# Substitutions in a nanobody designed against a Paniceae protein

The target was a reverse transcriptase zinc-binding domain-containing protein from Paniceae.

Target sequence, possibly a single domain of the protein: MSRQWPCNPVCSLCNQEQETAAHLVLHCSFARQVWERMEEWTQQLVRLPENGIEIVDWWQKELVQLPKKTRKLKAAMMMYCAWNLLKERNRRVFEQKIKNPAEVMQEIKLEVDTRKLACGGPEFS

Starting nanobody, numbered sequentially rather than by an antibody scheme: QVQLVESGGGLVQAGGSLRLSCAASGFTSLILVMAWYRQAPGKEREWVAAIMVGIDDTKYADSVKGRFTISRDNAKNTVYLQMNSLKPEDTAVYYCYVFSNREYWGQGTQVTVSA

Structure prediction before any mutation:
């Protein structure tokens, strides 16, 4: 398969490559800047996605052989980041407004704090 | 092949309730997110609620917290939006959204809340 998918629009986050689910969520240059911030903030609990990995493989690989509590926390962090990348992409498409990677990261931190208050979990600083 | 069919919209008085449904069919890839968006006349389409399927968690826009509940029926691949204490500002076309191998949007269902 080629690197680019026919008929896919250009990714609204990076404006450089054709959009696929894996590109948008994991490999886009914008997405990678957010994942780098997640990696730093979570003290490497959440890791920068491996180049070229597909979403199903990434989800399975990152969550294998973890204690139940750690797995739940890591999965939540991974999903919050993926979800906020999707929200930002949709914001750009529908509202024509832009957040940069640091602003997206701040949204993720707010969502994590809300979950911590509701569910009680470890704190990152 | 992939289809999202919304239902449950309609006209309701302020303070009333409606339940929206979205039946998702034809998916062969992992579903990551199921969500609802809405678009009022003359406004941008905005996020309302989401369920993050892999972690069984829900998120809500501030404007609907405490009034709306998103849920899903795993057996039917159906997502619901229970809307309580409806306000005129909730008037909009509501769109089902699913993210898997790409994004998918429903055609929308109208919700009208009269004073």
């Amino acid at each position: 398969m080629s690197r680019q998918w026919p008929c896919n629009p250009v990714c609204s986050l990076c404006n450089q490559e054709q959009e696929t689910a894996a590109h948008l969520v994991l490999h886009c240059s914008f997405a990678r800047q957010v994942w780098e911030r997640m990696e730093e903030w979570t003290q490497q609990l959440v890791r920068l996605p491996e180049n070229g990995i597909e979403i199903v493989d990434w989800w399975q690989k990152e969550l294998v052989q973890l204690p139940k509590k750690t797995r739940k926390l890591k999965a939540a962090m991974m999903m919050y980041c993926a979800w906020n990348l999707l929200k930002e992409r949709n914001r750009r498409v529908f509202e024509q407004k832009i957040k940069n990677p640091a602003e997206v990261m701040q949204e993720i931190k707010l969502e994590v704090d809300t979950r911590k208050l509701a569910c009680g979990g470890p704190e990152f600083s | 092949q992939v289809q999202l069919v919304e239902s449950g919209g309609g006209l309701v008085q302020a303070g009333g309730s409606l339940r929206l449904s979205c039946a998702a069919s034809g998916f062969t890839s992992l579903i990551l997110v199921m969500a609802w968006y809405r678009q009022a006349p003359g406004k941008e389409r905005e996020w309302v609620a989401a369920i993050m399927v892999g972690i069984d968690d829900t998120k809500y826009a501030d404007s609907v917290k405490g009034r709306f509940t998103i849920s899903r029926d795993n057996a039917k691949n159906t997502v619901y939006l229970q809307m309580n204490s409806l306000k005129p500002e909730d008037t909009a076309v509501y769109y089902c959204y699913v993210f898997s191998n790409r994004e998918y949007w429903g055609q929308g269902t109208q919700v009208t809340v009269s004073a």

All structures and effects on binding described here were computed from models of the interface, and none was measured.

## Step 1: F99N

F99N, in CDR3, was predicted to weaken binding greatly. The phenylalanine had rested against a nonpolar helical patch formed by target A21, L24, V25 and L86, and with asparagine the nanobody could not be placed reliably. A small polar amide was probably a poor cover for this surface. The starting design remained the running best.

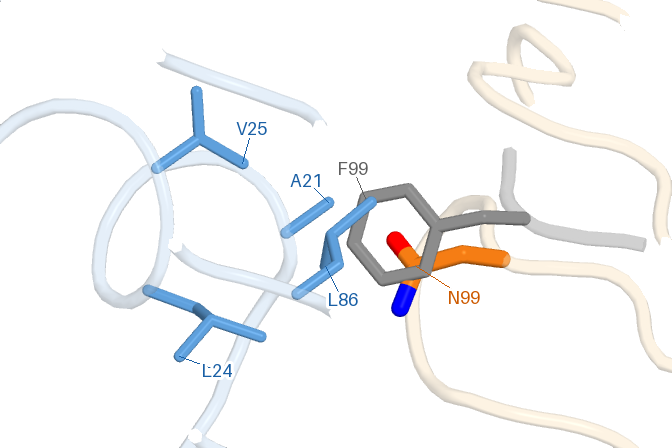
F99N, with the old side chain in gray, the new one in orange, and target A21, L24, V25 and L86 in blue. Only one of the repeated predictions is pictured each time, with dashes for its possible hydrogen bonds; the discussion ignores those that don't recur across predictions.

## Step 2: K59W

Computed binding went down with K59W, in CDR2, and lysine was retained. It had hydrogen-bonded to target Y80 and lain against Y80 and E111. Tryptophan kept that packing and reached target W83 and R115, while the backbone of nanobody T58 gained a hydrogen bond to R115. These additions apparently did not offset the lost bond to Y80, the lost charge or the extra bulk.

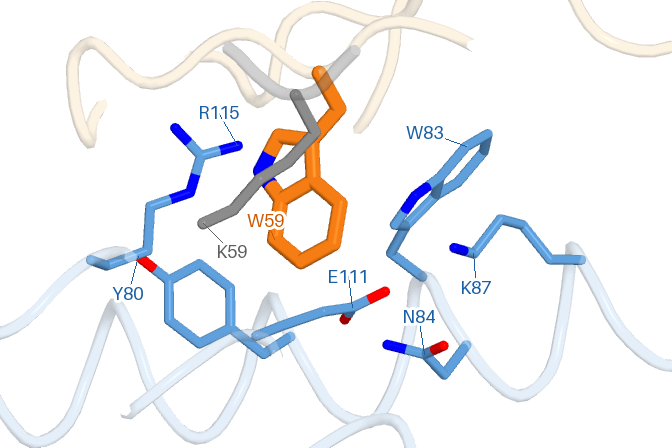
K59W among target Y80, W83, E111 and R115.

## Step 3: I55H

By the model, I55H in CDR2 made the nanobody far less likely to bind, and it was discarded. Isoleucine had fitted against target A75, A76 and M79, whereas the histidine variant had no dependable binding position. The polar ring probably matched these methyl groups and the methionine less well than a branched hydrocarbon did.

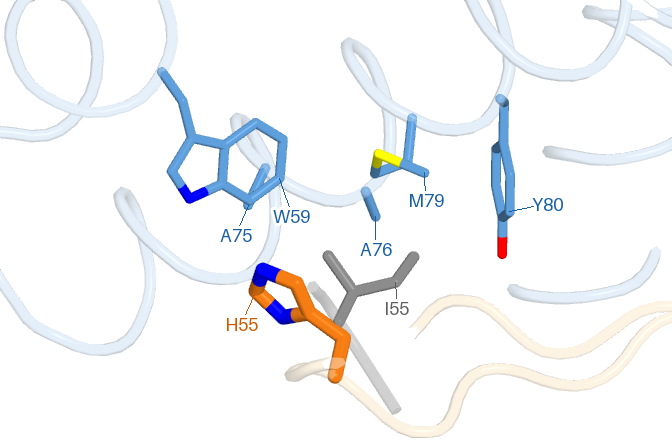
I55H laid onto the earlier design's pose, near target A75, A76 and M79.

## Step 4: D57N

D57N, also in CDR2, was expected to reduce affinity sharply and was not kept. Aspartate had formed a hydrogen bond with target Y80 and a salt bridge with target R115. The neutral amide preserved the hydrogen bond but lost the ion pair, and the nanobody shifted on the target. Either the missing charge or the shift could have contributed.

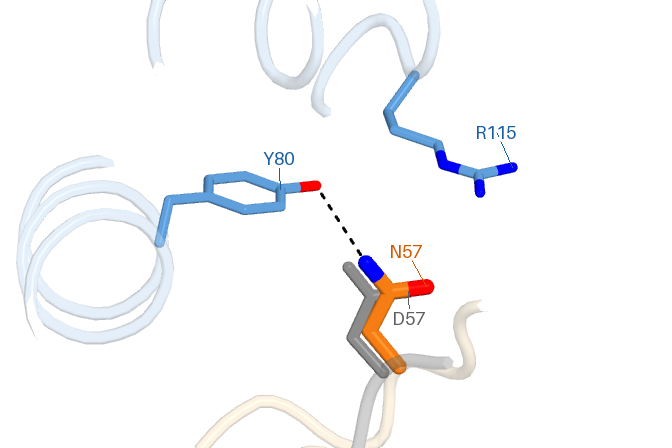
D57N beside target Y80 and R115.

## Step 5: I55W

With I55W in the nanobody, computed binding fell steeply, so isoleucine stayed. Tryptophan still met target A75 and A76, but exchanged the contact with M79 for one with R115. Taken with the histidine result, this suggested that the site favored a compact aliphatic shape, which a large hydrophobic ring could not supply.

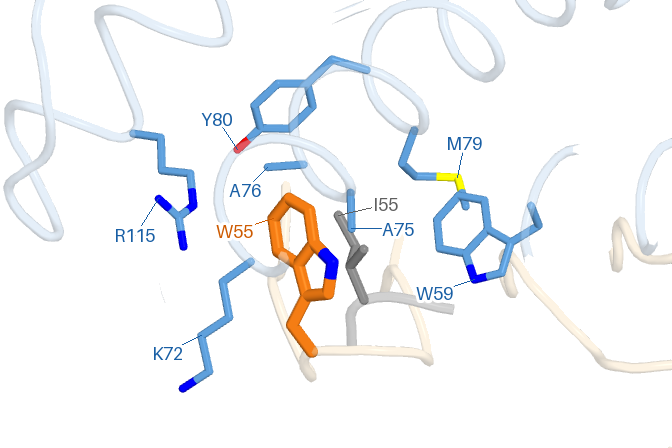
I55W with target A75, A76, M79 and R115.

## Step 6: Y97V

Y97V, in CDR3, was predicted to weaken binding and was set aside. Tyrosine had only grazed target L86 and N90, and valine made no consistent contact. Such marginal contacts did not fully explain the loss, although the ring may have supported neighboring nanobody side chains.

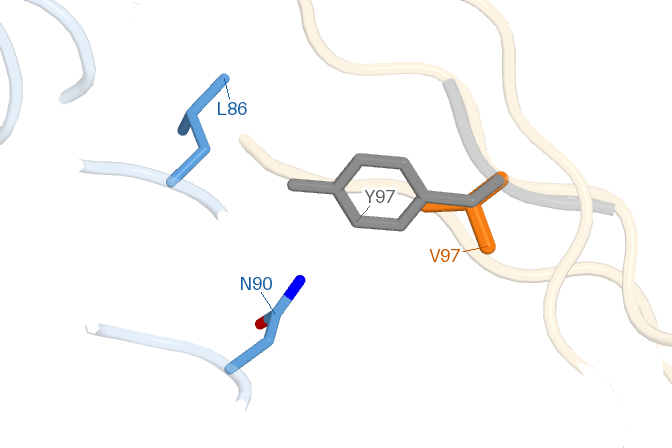
Y97V near target L86 and N90.

## Step 7: F99H

A large drop in computed binding followed F99H, leaving the running best unchanged. Histidine retained the contacts with target A21 and L86 but lost L24 and V25, and nanobody E103 came close to the similarly charged target E19. A ring alone was apparently insufficient, as both histidine and asparagine were smaller and more polar than phenylalanine.

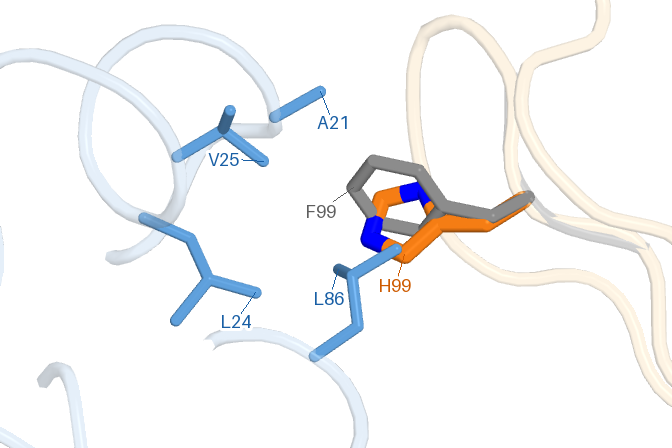
F99H with target A21, L24, V25 and L86.

## Step 8: E103N

E103N, in CDR3, was expected to enhance affinity, and the variant became the running best. Glutamate's salt bridge with target R89 gave way to a hydrogen bond from asparagine to target E19. In the nanobody framework, W105 gained packing against target N90, while E44 lost its contact with target F94. The shorter side chain may have fitted better near E19 and R89, though its effect could not be separated from these rearrangements.

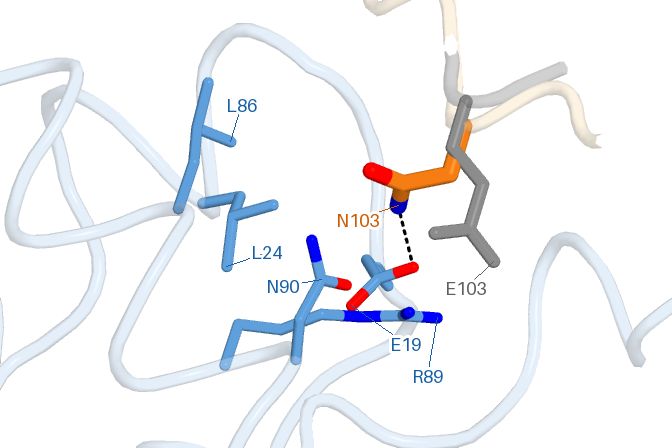
E103N among target E19, R89 and N90.

## Step 9: M52L

Computed binding went up with M52L, in CDR2, which was carried forward with E103N. Leucine met the same target residues as methionine, namely M79, Y80 and W83, so the contacts alone did not explain the gain. Its branched, less flexible side chain may have filled the space better. Nanobody D57 lost its salt bridge with target R115, suggesting that this pair was dispensable here.

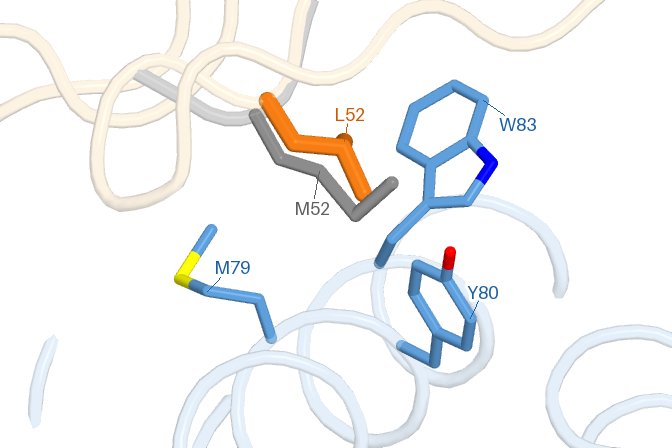
M52L against target M79, Y80 and W83.

## Step 10: S100Y

The CDR3 substitution S100Y left the nanobody less likely to bind, by the model, and was dropped. Serine and tyrosine each only brushed target A21. The larger side chain thus added no real packing, and the contacts offered no clear reason for the decline.

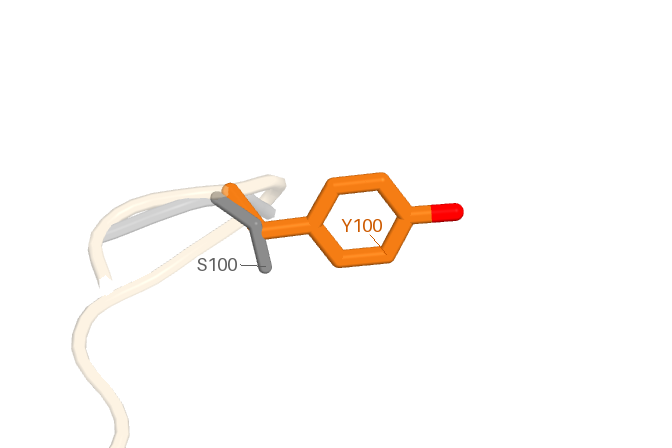
S100Y, with no target residue near enough to be drawn.

## Step 11: D57Y

D57Y was predicted to weaken binding severely, and aspartate was retained. In the running best it still hydrogen-bonded to target Y80, but the tyrosine variant yielded no trustworthy arrangement of the complex. Since asparagine had also fared badly, the position seemed to favor a small, negatively charged side chain even without the bridge to target R115.

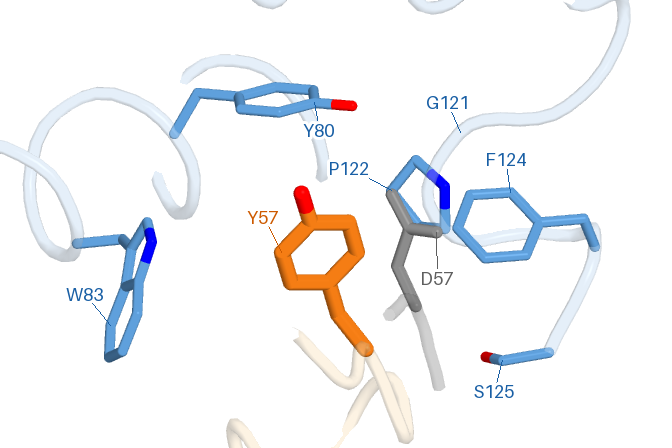
D57Y with target Y80, W83, P122 and F124.

## Step 12: L52R

Expected affinity was much reduced by L52R, which was rejected. Leucine had nestled among target M79, Y80 and W83, and with arginine the placement of the nanobody became uncertain. Burying a long, charged side chain among methionine and aromatic rings was probably costly.

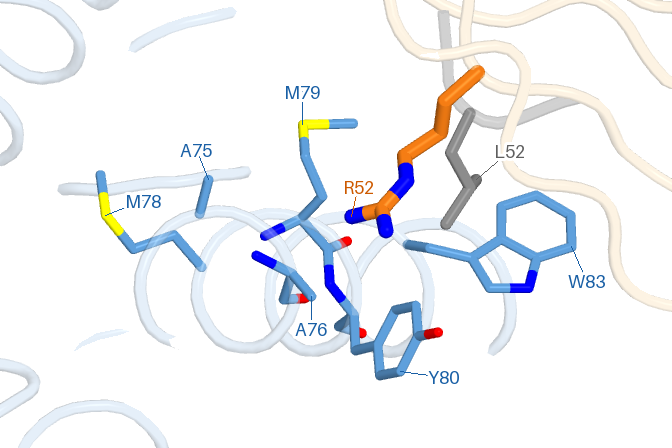
L52R laid onto the earlier design's pose, near target M79, Y80 and W83.

## Step 13: F99L

F99L lowered computed binding substantially, so phenylalanine stayed. Leucine held on to target L86 but no longer reached A21, L24 or V25. New packing of nanobody Y97 against target L86, and a restored bridge from nanobody D57 to target R115, did not compensate. Alongside asparagine and histidine, this implied that the patch needed the size of phenylalanine as well as its nonpolar character.

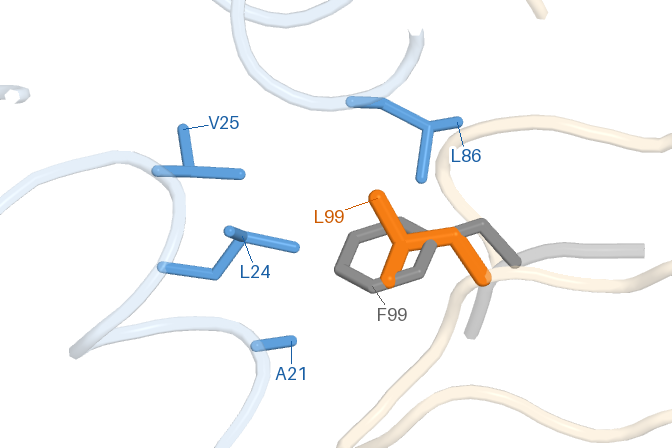
F99L with target A21, L24, V25 and L86.

## Step 14: K59R

K59R left predicted binding essentially unchanged and was not adopted. Arginine lay against target Y80, as lysine had, but lacked the hydrogen bond. That bond therefore appeared nonessential, and the earlier loss with tryptophan more plausibly reflected its bulk or lack of positive charge.

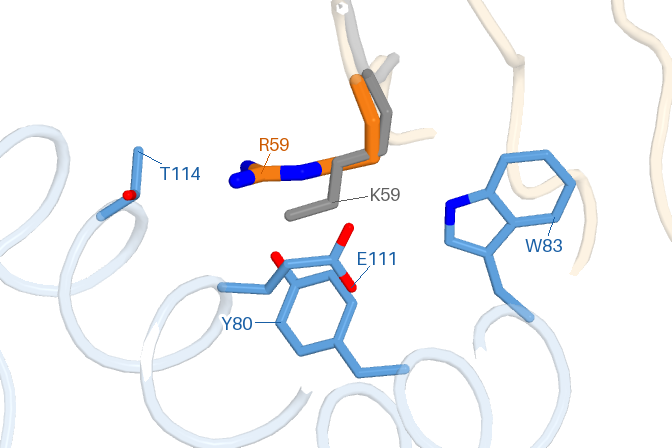
K59R near target Y80, W83, E111 and T114.

## Step 15: N103D

With N103D, the nanobody was about as likely to bind as the running best, by the model, and asparagine was kept. Aspartate formed a salt bridge with target R89, but replaced the hydrogen bond to target E19 with a close approach of like charges. Nanobody Y97 gained contact with target L86, and nanobody W105 lost target N90. These effects may have cancelled, and because aspartate matched asparagine, glutamate's drawback was perhaps its length more than its charge.

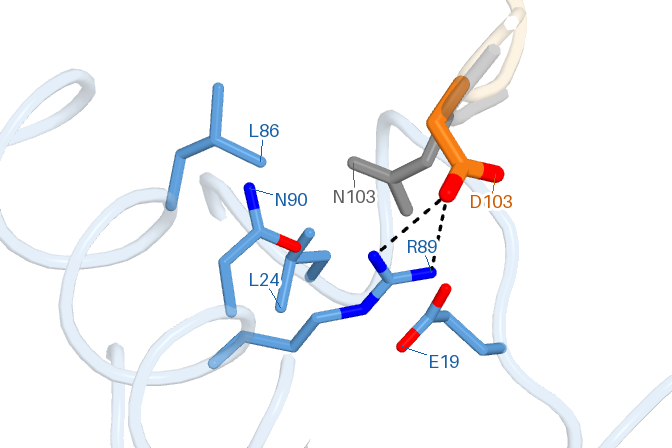
N103D among target E19, L86, R89 and N90.

## Step 16: R102K

Computed binding hardly moved with R102K, in CDR3, and the running best stood. Arginine had made no persistent contact, and lysine only skimmed target N8 and A21. Exchanging basic residues at the margin of the interface presumably altered little.

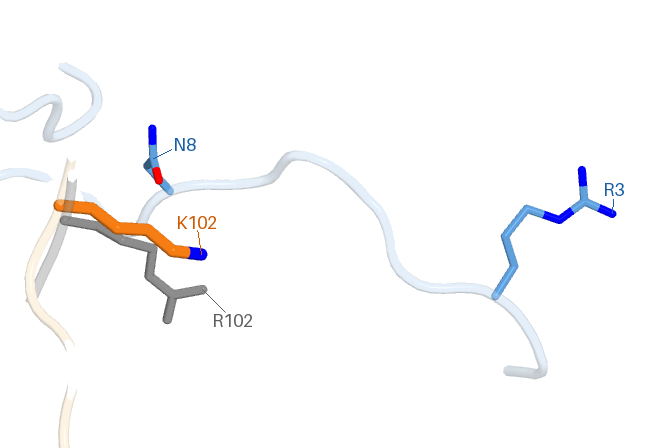
R102K near target R3 and N8.

## Step 17: L52V

L52V was expected to reduce affinity greatly and was not carried forward. Valine retained target M79 and W83 but lost Y80. Nanobody L32 picked up target M79, while nanobody W105 lost target N90. Valine, a carbon shorter than leucine, was probably too small for a site that both leucine and methionine had spanned.

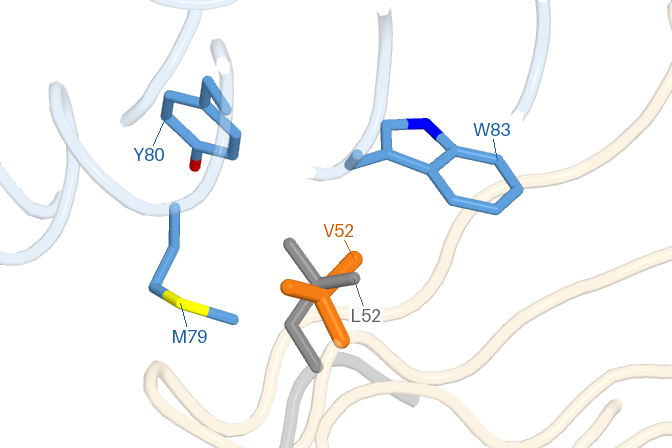
L52V with target M79, Y80 and W83.

## Step 18: A50L

The model rated the nanobody far less likely to bind with A50L, in CDR2, so alanine remained. Its methyl group had sat against target W83, and no reliable binding position emerged with leucine. The larger side chain probably crowded this tryptophan, which nanobody V33, W47 and L52 also contacted.

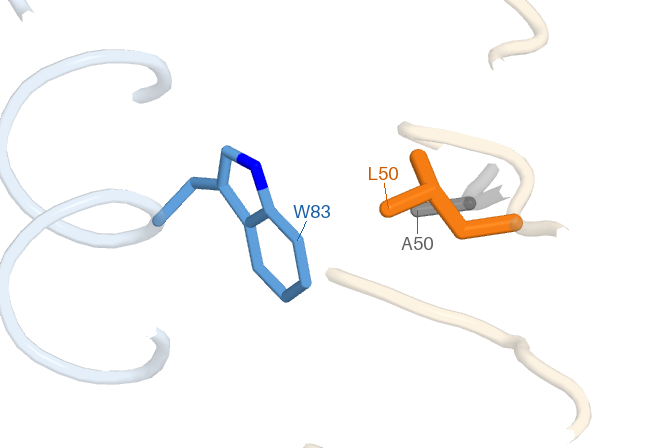
A50L beside target W83.

## Step 19: G54F

G54F, in CDR2, was predicted to strengthen binding and joined the running best. Glycine had made only glancing contact with target W59, whereas phenylalanine settled against both W59 and M79. The ring probably covered nonpolar surface that glycine, lacking a side chain, had left exposed.

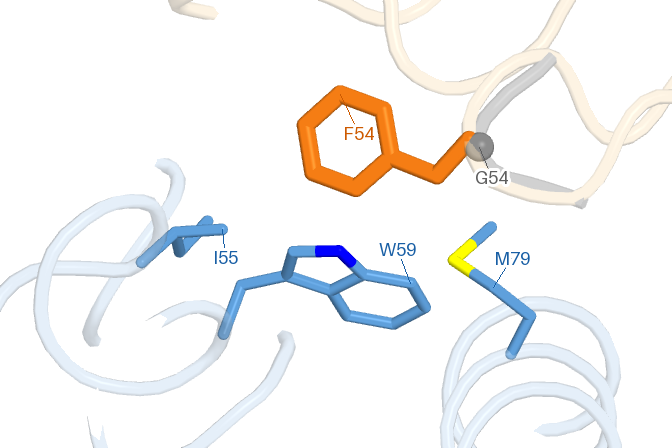
G54F among target I55, W59 and M79.

## The design with M52L, G54F and E103N

The best design overall carried M52L, G54F and E103N. It was far more likely to bind than the starting nanobody, by the model, and its interface was predicted with confidence.

Final sequence: QVQLVESGGGLVQAGGSLRLSCAASGFTSLILVMAWYRQAPGKEREWVAAILVFIDDTKYADSVKGRFTISRDNAKNTVYLQMNSLKPEDTAVYYCYVFSNRNYWGQGTQVTVSA

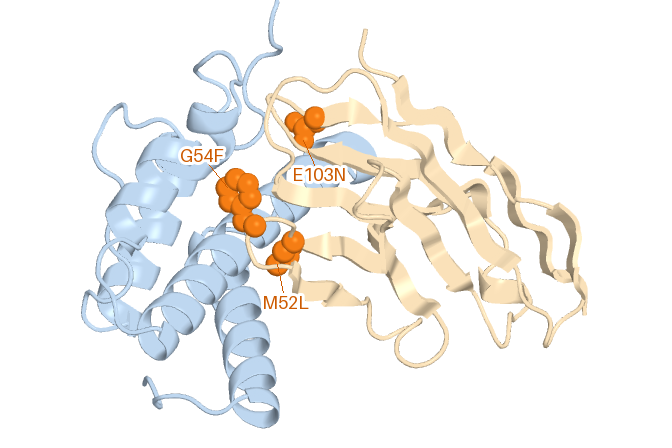
The whole final complex, with the target in pale blue, the nanobody in pale orange, and the side chains from M52L, G54F and E103N as orange spheres.

## What the predictions favored

The predictions favored nonpolar side chains closely matched in size to the target's helical surface. Nanobody F99 covered target A21, L24, V25 and L86, while L52 fitted among target M79, Y80 and W83. Nanobody F54 and I55 extended the packing over target W59 and M79, with the isoleucine also meeting A75 and A76. The small nanobody A50 appeared to leave room for target W83. Framework residues Y37, R45, W47 and W105 lined the target from W83 to F94, but were never varied.

Among the nanobody's polar positions, the models preferred aspartate at 57 and a flexible basic residue at 59, both beside target Y80, and a short asparagine or aspartate at 103, near target E19 and R89. They disfavored smaller or more polar residues at 99, charge or shortening at 52, rings at 55, neutral replacements at 57, valine at 97, and added bulk at 50, 59 or 100. A larger side chain improved computed binding only at 54, where it reached nearby nonpolar surface.